# Nanobody replacements at the edge of a Reinekea DUF2914 domain

The binder, a nanobody, covers a stretch of strands and neighbouring loops on a DUF2914 domain-containing protein from Reinekea. This surface mixes acidic side chains with hydrophobic ones.

Target sequence: MKKSLAVLALALTSAFVMAEPEVSRHQFTSAVIDREPVDALTDAMNVNPIFYFTDLRGYEGTTVTHRWLFNGDAMAEVMFNVAGPRWRVYSTKRFQPEWDGEWVVEVVDEAGQVVSSDAILIQID

Starting nanobody: EVQLVESGGGLVQAGESLRLSCAASGSVSSISLYGWYRQPPGKQREGVAAISRRGLTIYAESVKGRFAISKANAKNTVYLQMNSLRPEDTAVYYCKVNRKFTAYWGQGTQVTVSS

Predicted complex (target, then binder):
Amino acid sequence: MKKSLAVLALALTSAFVMAEPEVSRHQFTSAVIDREPVDALTDAMNVNPIFYFTDLRGYEGTTVTHRWLFNGDAMAEVMFNVAGPRWRVYSTKRFQPEWDGEWVVEVVDEAGQVVSSDAILIQID
Amino acid sequence: EVQLVESGGGLVQAGESLRLSCAASGSVSSISLYGWYRQPPGKQREGVAAISRRGLTIYAESVKGRFAISKANAKNTVYLQMNSLRPEDTAVYYCKVNRKFTAYWGQGTQVTVSS
């Protein structure tokens, strides 16, 4: 019967592969303007506040967290509900002079896996 | 408690070099950042250079390419190599370290660059 082959063919045409989730851009920046980072920082002298920007692809319907770490300790977590197939989010932190040093932001998916991270060396007068 | 002792300052001619040292003692195992600051005559103190525990560095724009920060972990000592010195580099230079959420400062060493 041709119906069995047609059902199989439809099942094969429904093999739309969901794109693998990706943090397509991830960076520290001195500002976010019109939902875009203005620069990409790996260090900052007397820049305050500092923003962390991510462009999330394939995370729709999940939560994603920016976890800010200082000396390995989580100092802040900012959670985002991802409501689209491409979702730009940022978090920010204002630094005290005693917080100079190396900071890390981890991008954590809903399963608790670190899917991206970046480090910045910060010096505040 | 951390104690810092700067050395290596002095009077030099423009274009010459100096090397500053900052020896840290006390509770030095958790220092996360070594930094150099300077206070020019009649001006506010400003950052010059810093080096992280992992060896990442940052420099003020005015000193990039001329100054180099380094550290000797075995001696708990940070250095500032200052090349091609200019009169505007004249300042008291301070060492600063961050340990956890506390900053410790040295007493400062004078650098004077004559033209």

Numbering is sequential along each chain and follows no antibody scheme. All structures and outcomes are computed, and none is confirmed by experiment. Each trial makes replacements in the template, the best design so far, and is compared with it.

## Trial 1: A103I

The binder's Ala103, in CDR3, has no steady contact with the target. Judged against the starting design, A103I confers improved predicted binding and enters the template.

Ile103 packs on target Pro97 and Glu98, probably because its larger hydrophobic side chain reaches a loop that alanine cannot. Nearby, binder Asn98 shifts its backbone hydrogen bonding from target Asp100 to Pro97.

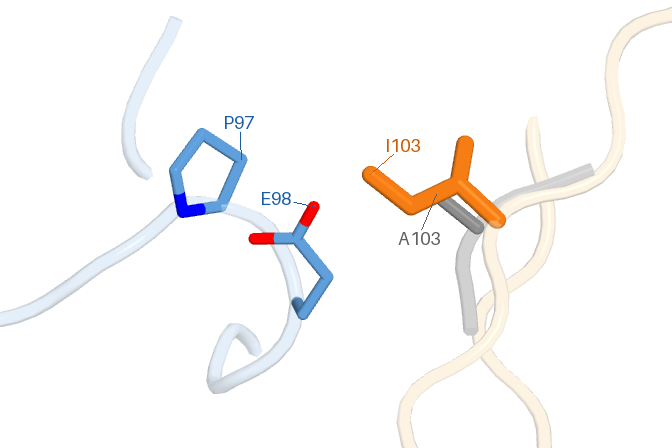
A103I beside target Pro97 and Glu98, with the old side chain gray, the new one orange and target residues blue. Here and below, any dashes link polar atoms that lie close in one sampled model; the text counts only contacts that most of the models share.

## Trial 2: V28T, R53S, L56R and I58M

Binder Val28 (CDR1) and Arg53 (CDR2) make no steady contact. Also in CDR2, Leu56 packs on target Glu102, and Ile58 on Asp43, Ala44, Met45 and Leu121. The model indicates improved binding, and all four replacements are carried forward.

Arg56 adds a salt bridge to target Glu102 and a hydrogen bond to the Thr42 backbone. Flexible Met58 gives up Ala44 but extends to Ile122 and Gln123. With Thr28 and Ser53 still out of contact, these are plausible sources of the gain, though neither is isolated.

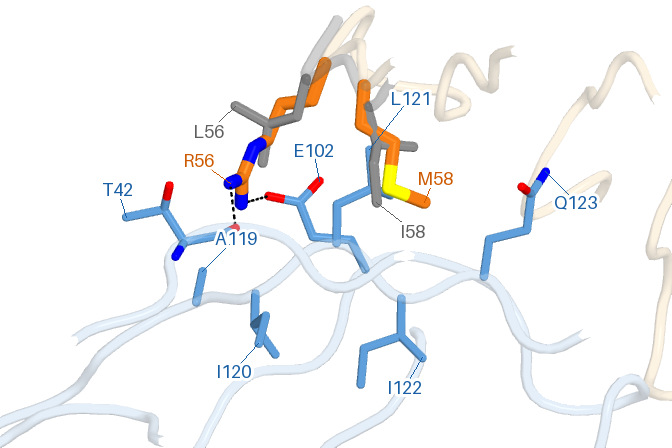
I58M and L56R with target Thr42, Glu102 and Ala119 to Gln123.

## Trial 3: S32P, S52V, R54K and N98K

Binder Ser32 (CDR1) packs on target Phe70 and hydrogen-bonds to the Asp100 backbone. Binder Ser52 and Arg54 (CDR2) graze target Glu102, while Asn98 bonds to the Pro97 and Glu98 backbone. The set is a probable large impairment and is dropped.

The model cannot place this variant reliably. Proline has no hydrogen-bond donor and lysine is much longer than asparagine, so either could disrupt the bonds to the target loop.

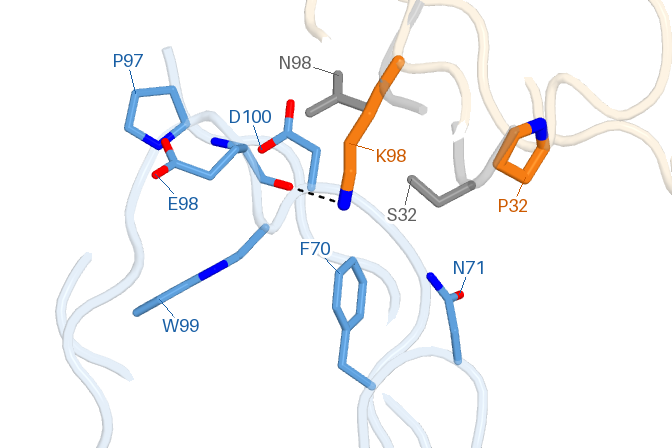
N98K and S32P with target Phe70, Asn71 and Pro97 to Asp100.

## Trial 4: L33N, A50S, R54G and N98L

Binder Leu33 (CDR1) packs on target Asp100, Gly101, Leu121 and Gln123. Ala50 (CDR2) brushes target Gln123, Arg54 brushes Glu102, and Asn98 bonds to the loop backbone. Against the template, the combination confers greatly diminished predicted binding and is rejected.

No dependable pose emerges. A leucine side chain cannot hydrogen-bond as Asn98 can, but the other replacements may also contribute.

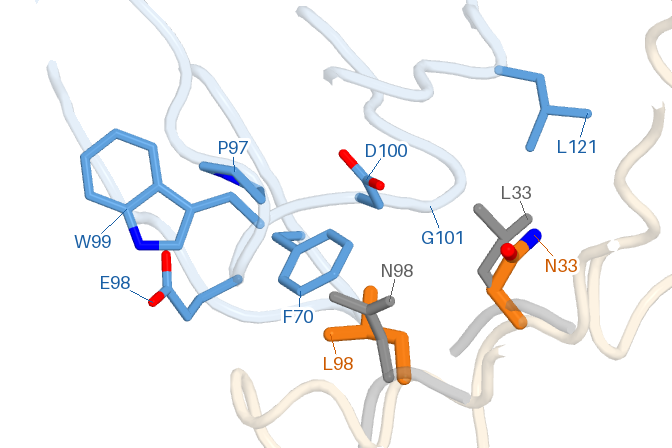
L33N and N98L, laid onto the template's pose, with target Phe70, Pro97 to Gly101 and Leu121.

## Trial 5: R56K

Binder Arg56 forms a salt bridge with target Glu102 and bonds to the Thr42 backbone. Modelled binding is essentially unaltered by R56K, and the template keeps arginine.

Lys56 loses both interactions and packs on target Leu121. This suggests that those bonds are dispensable, at least when a long, positively charged side chain remains.

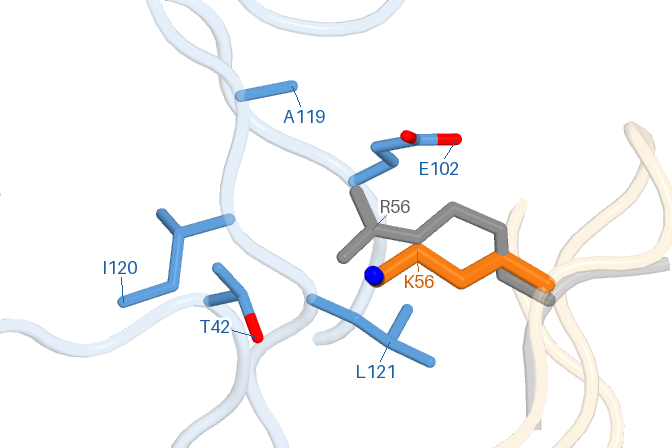
R56K with target Thr42, Glu102 and Ala119 to Leu121.

## Trial 6: L33N

Binder Leu33 lies against target Asp100, Gly101, Leu121 and Gln123. On its own, L33N is a probable improvement, and it joins the template.

Asn33 keeps the packing on target Asp100 and Gly101 and adds a hydrogen bond to Gln123, while binder Ala50 settles against Gln123. A compact amide likely suits this largely polar spot better than leucine. The loss in trial 4 therefore seems to involve the accompanying replacements.

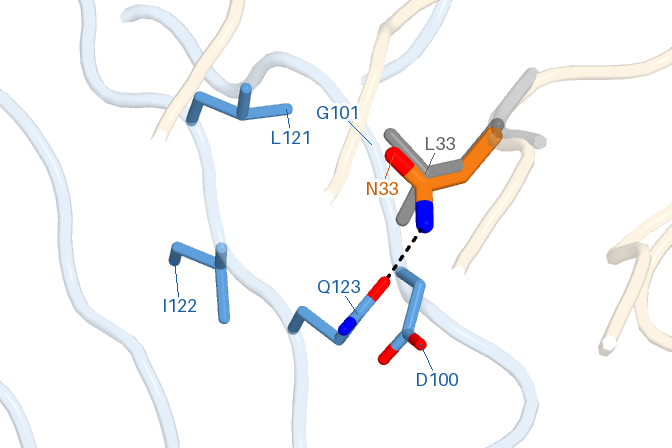
L33N with target Asp100, Gly101 and Leu121 to Gln123.

## Trial 7: S32K, Y34F, G35A and I103F

Binder Ser32 contacts target Phe70 and Asp100, Tyr34 and Gly35 (CDR1) skim Gln123, and Ile103 packs on Pro97 and Glu98. Relative to the template, predicted binding is sharply diminished, so none is retained.

Lys32 packs on target Asn71 instead, while Phe103 keeps isoleucine's partners. Binder Asn33 loses its bond to target Gln123, and Phe101 (CDR3) leaves Phe70 and Trp99. A new salt bridge from binder Lys100 to target Asp73 apparently cannot compensate.

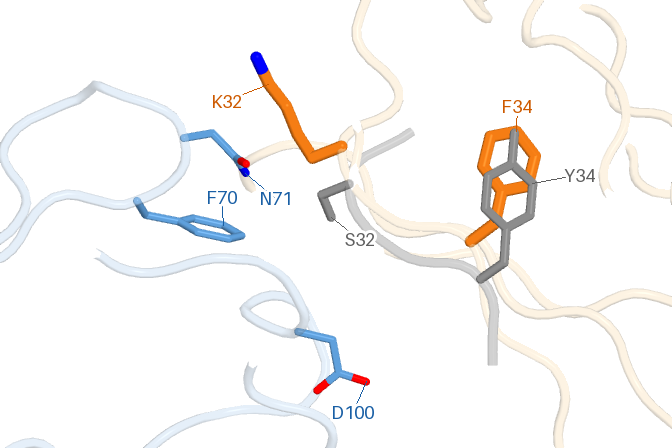
S32K and Y34F with target Phe70, Asn71 and Asp100.

## Trial 8: N33H

Binder Asn33 packs on target Asp100 and Gly101 and hydrogen-bonds to Gln123. The model reports impaired binding for N33H, so asparagine stays.

His33 preserves these contacts, but binder Ser32 loses target Phe70 and Asp100, and Asn98 no longer packs on Asp100. The bulkier ring probably displaces its neighbours, so the hydrogen bond alone is not enough.

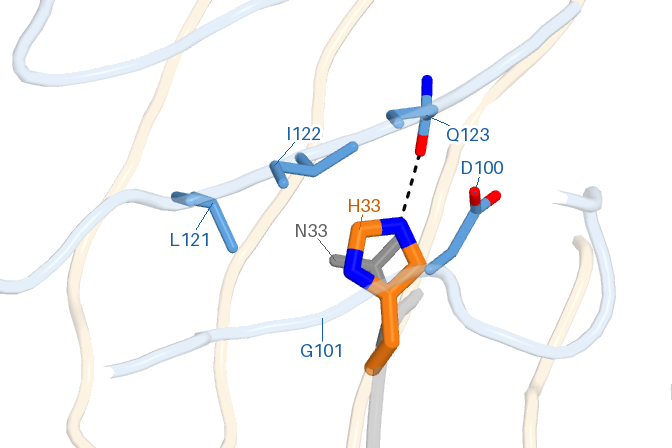
N33H with target Asp100, Gly101 and Leu121 to Gln123.

## Trial 9: N33Q, S52A, Y59R and I103T

In this template, binder Asn33 bonds to target Gln123 and Ser52 to Glu102. Tyr59 (CDR2) grazes target Met45, and Ile103 packs on Pro97 and Glu98. Together the replacements are a probable severe impairment and are discarded.

The longer Gln33 bonds to the backbone of target Gly101 and Ile122 instead. Ala52 lacks a hydroxyl for Glu102, and the smaller Thr103 only just reaches the target loop. Any of these changes could contribute.

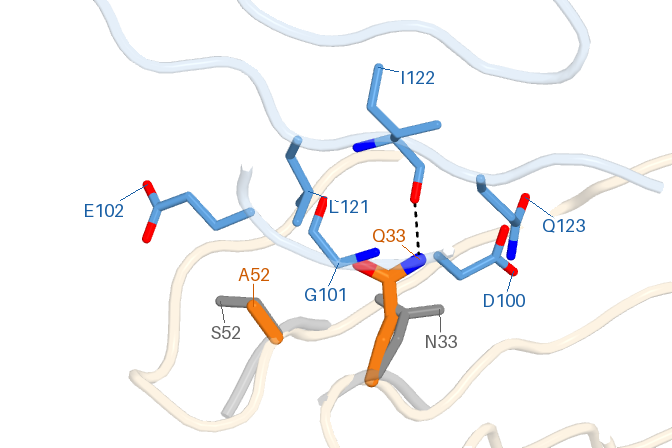
N33Q and S52A with target Asp100 to Glu102 and Leu121 to Gln123.

## Trial 10: N33S, A50L, T57I and Y59F

Binder Asn33 and Ala50 both contact target Gln123, while Thr57 (CDR2) and Tyr59 lightly touch Leu121 and Met45, respectively. Compared with the template, the set confers diminished predicted binding and is not adopted.

Ser33 bonds to the target Asp100 backbone in place of Gln123. Leu50 spreads over target Asp100, Leu121 and Gln123, and binder Ser52 loses Glu102. The extra packing seems not to repay the lost polar contacts.

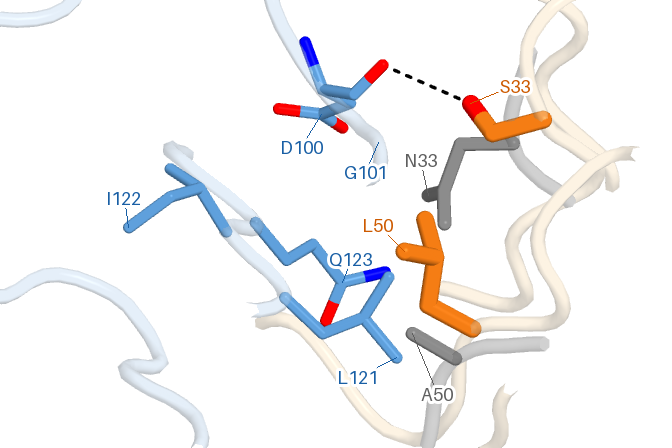
A50L and N33S with target Asp100, Gly101 and Leu121 to Gln123.

## Trial 11: S32G, R56L, K96R and F101L

Binder Ser32 contacts target Phe70 and Asp100, and Arg56 pairs with Glu102. Lys96 (CDR3) pairs with target Asp100 and bonds to the Pro97 and Ile124 backbone. Phe101 packs on target Phe70, Met75 and Trp99. Modelled binding is heavily impaired, and the template stands.

Gly32 loses serine's contacts and Leu56 the salt bridge. Arg96 keeps its salt bridge without the backbone bonds, and Leu101 reaches only target Phe70. The loss probably reflects weakening at several sites.

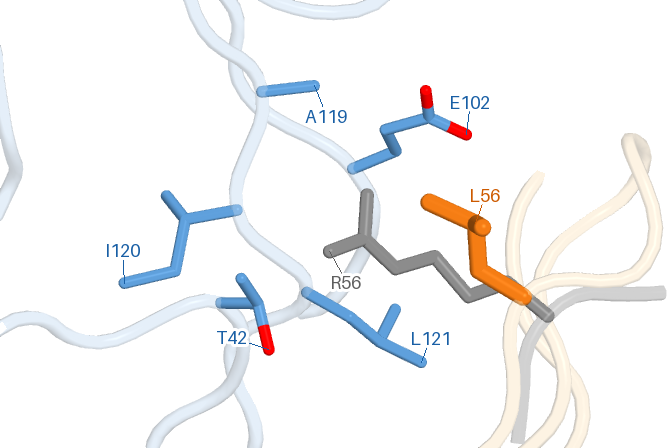
R56L with target Thr42, Glu102 and Ala119 to Leu121.

## Trial 12: G35Q, R54H, R56K and F101L

Binder Gly35 skims target Gln123, Arg54 and Arg56 form salt bridges with Glu102, and Phe101 covers Phe70, Met75 and Trp99. The combination is a probable large impairment and is set aside.

His54 only hydrogen-bonds to target Glu102, Lys56 pairs with Asp43, and Leu101 misses Trp99. Gln35 adds bulk for little contact, and binder Ser32 loses target Phe70 and Asp100. Since R56K alone was neutral in an earlier template, the other replacements are likelier causes.

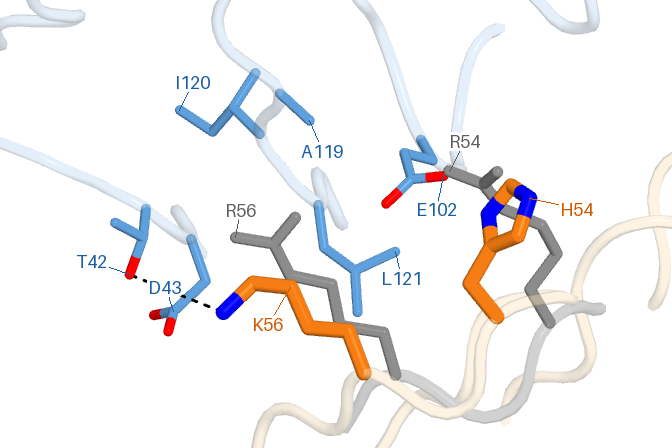
R56K and R54H with target Thr42, Asp43, Glu102 and Ala119 to Leu121.

## Trial 13: N33K, Y34L, M58N and N98K

Binder Asn33 bonds to target Gln123, which Tyr34 brushes. Met58 spans target Asp43 to Met45 and Leu121 to Gln123, and Asn98 bonds to the loop backbone. Set against the template, predicted binding is greatly diminished, and nothing is kept.

The pose is too uncertain to assign contacts. Lysines may crowd sites that fit asparagine, and the short, polar Asn58 is unlikely to match methionine's packing.

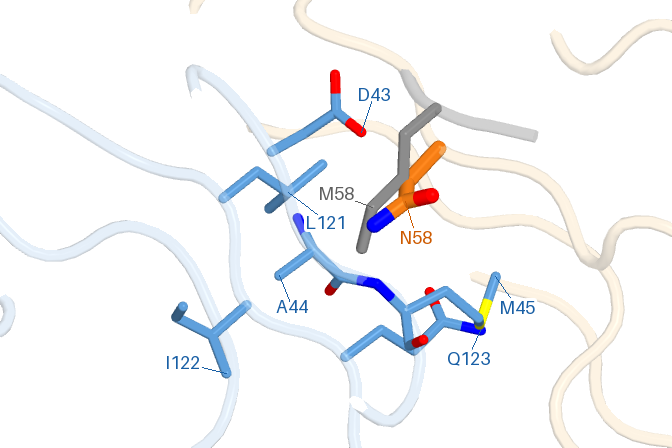
M58N with target Asp43 to Met45 and Leu121 to Gln123.

## Trial 14: Y59I

Binder Tyr59 makes only glancing contact with target Met45. The model shows about the same binding with Y59I, and tyrosine remains.

Ile59 touches that residue just as lightly, so this side chain probably contributes little.

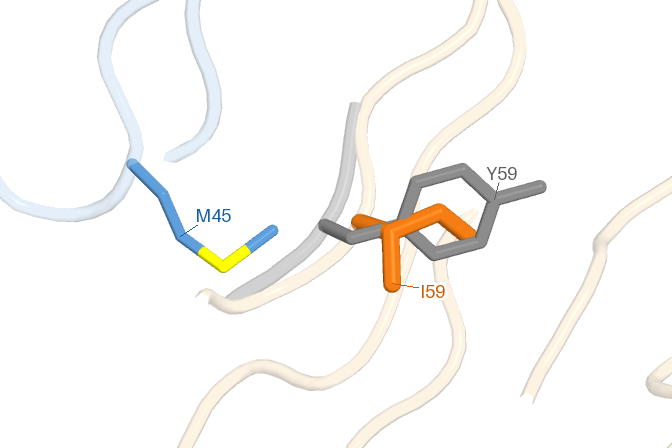
Y59I beside target Met45.

## Trial 15: N33L, S53R, R56L and M58I

Binder Asn33 bonds to target Gln123, Ser53 has no steady contact, Arg56 pairs with Glu102, and Met58 reaches Ile122 and Gln123. Restoring the starting residues is a probable major impairment, and the template is unchanged.

All of those contacts disappear, and binder Ser32 also loses target Phe70 and Asp100. The result is consistent with undoing the gains of trials 2 and 6.

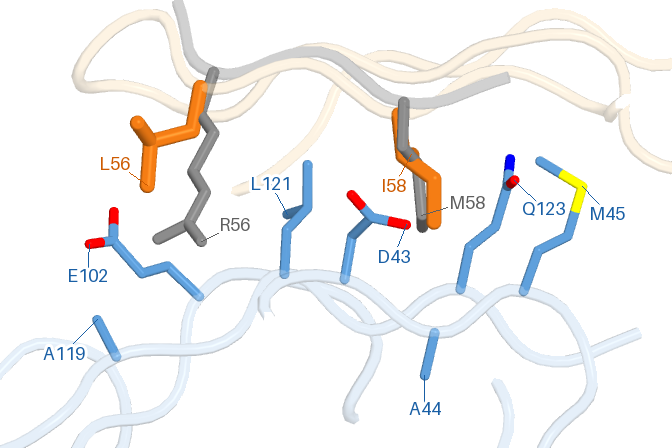
M58I and R56L with target Asp43 to Met45, Glu102, Leu121 and Gln123.

## Trial 16: S32N, N33G, S52K and T57S

Binder Ser32, Asn33 and Ser52 hydrogen-bond to target Asp100, Gln123 and Glu102, respectively, and Thr57 grazes Leu121. Judged against the template, the set confers far weaker predicted binding and is rejected.

No reliable placement is found. Gly33 removes the amide, and larger residues may not fit where the serines sit, but the cause is unresolved.

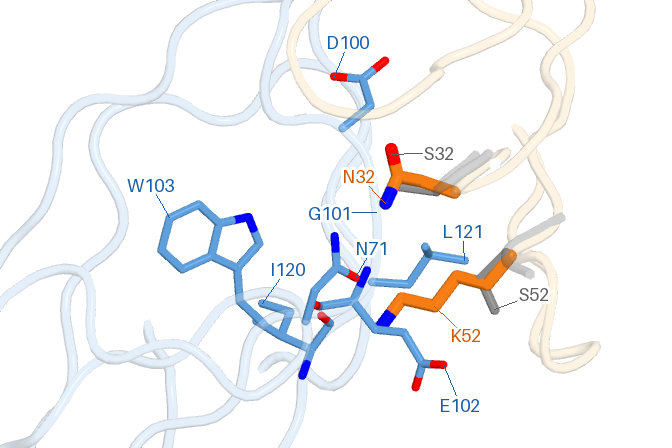
S32N and S52K, laid onto the template's pose, with target Asn71, Asp100 to Trp103, Ile120 and Leu121.

## What the target wants from a binder

The best design is the trial 6 template, carrying V28T, L33N, R53S, L56R, I58M and A103I. Its modelled interface is confident, and its predicted binding is far better than that of the start.

Final sequence: EVQLVESGGGLVQAGESLRLSCAASGSTSSISNYGWYRQPPGKQREGVAAISSRGRTMYAESVKGRFAISKANAKNTVYLQMNSLRPEDTAVYYCKVNRKFTIYWGQGTQVTVSS

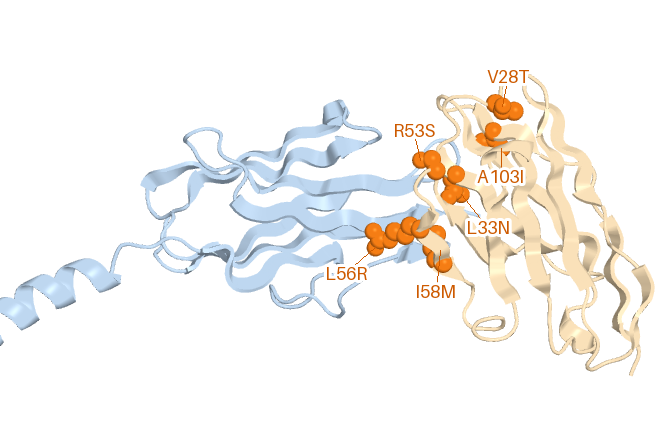
The final complex, with the target pale blue, the binder pale orange and side chains that differ from the start as orange spheres.

The predictions favor compact polar residues at binder positions 32, 33 and 98, facing target Pro97 to Gly101 and Gln123, with Lys96 pairing with Asp100. Around target Glu102 they favor Ser52, Arg54 and a long basic residue at 56. Hydrophobic packing comes from binder Met58 near target Met45 and Leu121, Phe101 on Phe70, Met75 and Trp99, and Ile103 on Pro97. In the framework, Tyr37, Gly47 and Ala49 hydrogen-bond to target Gln123 to Asp125.

The predictions disfavor histidine at binder position 33 and, less certainly, shrinking Phe101 or replacing Ser32, Ser52 or Asn98. Only the preferences for Asn33 and Ile103 and the tolerance at 56 and 59 rest on single replacements; the rest are inferred from contacts and combined changes.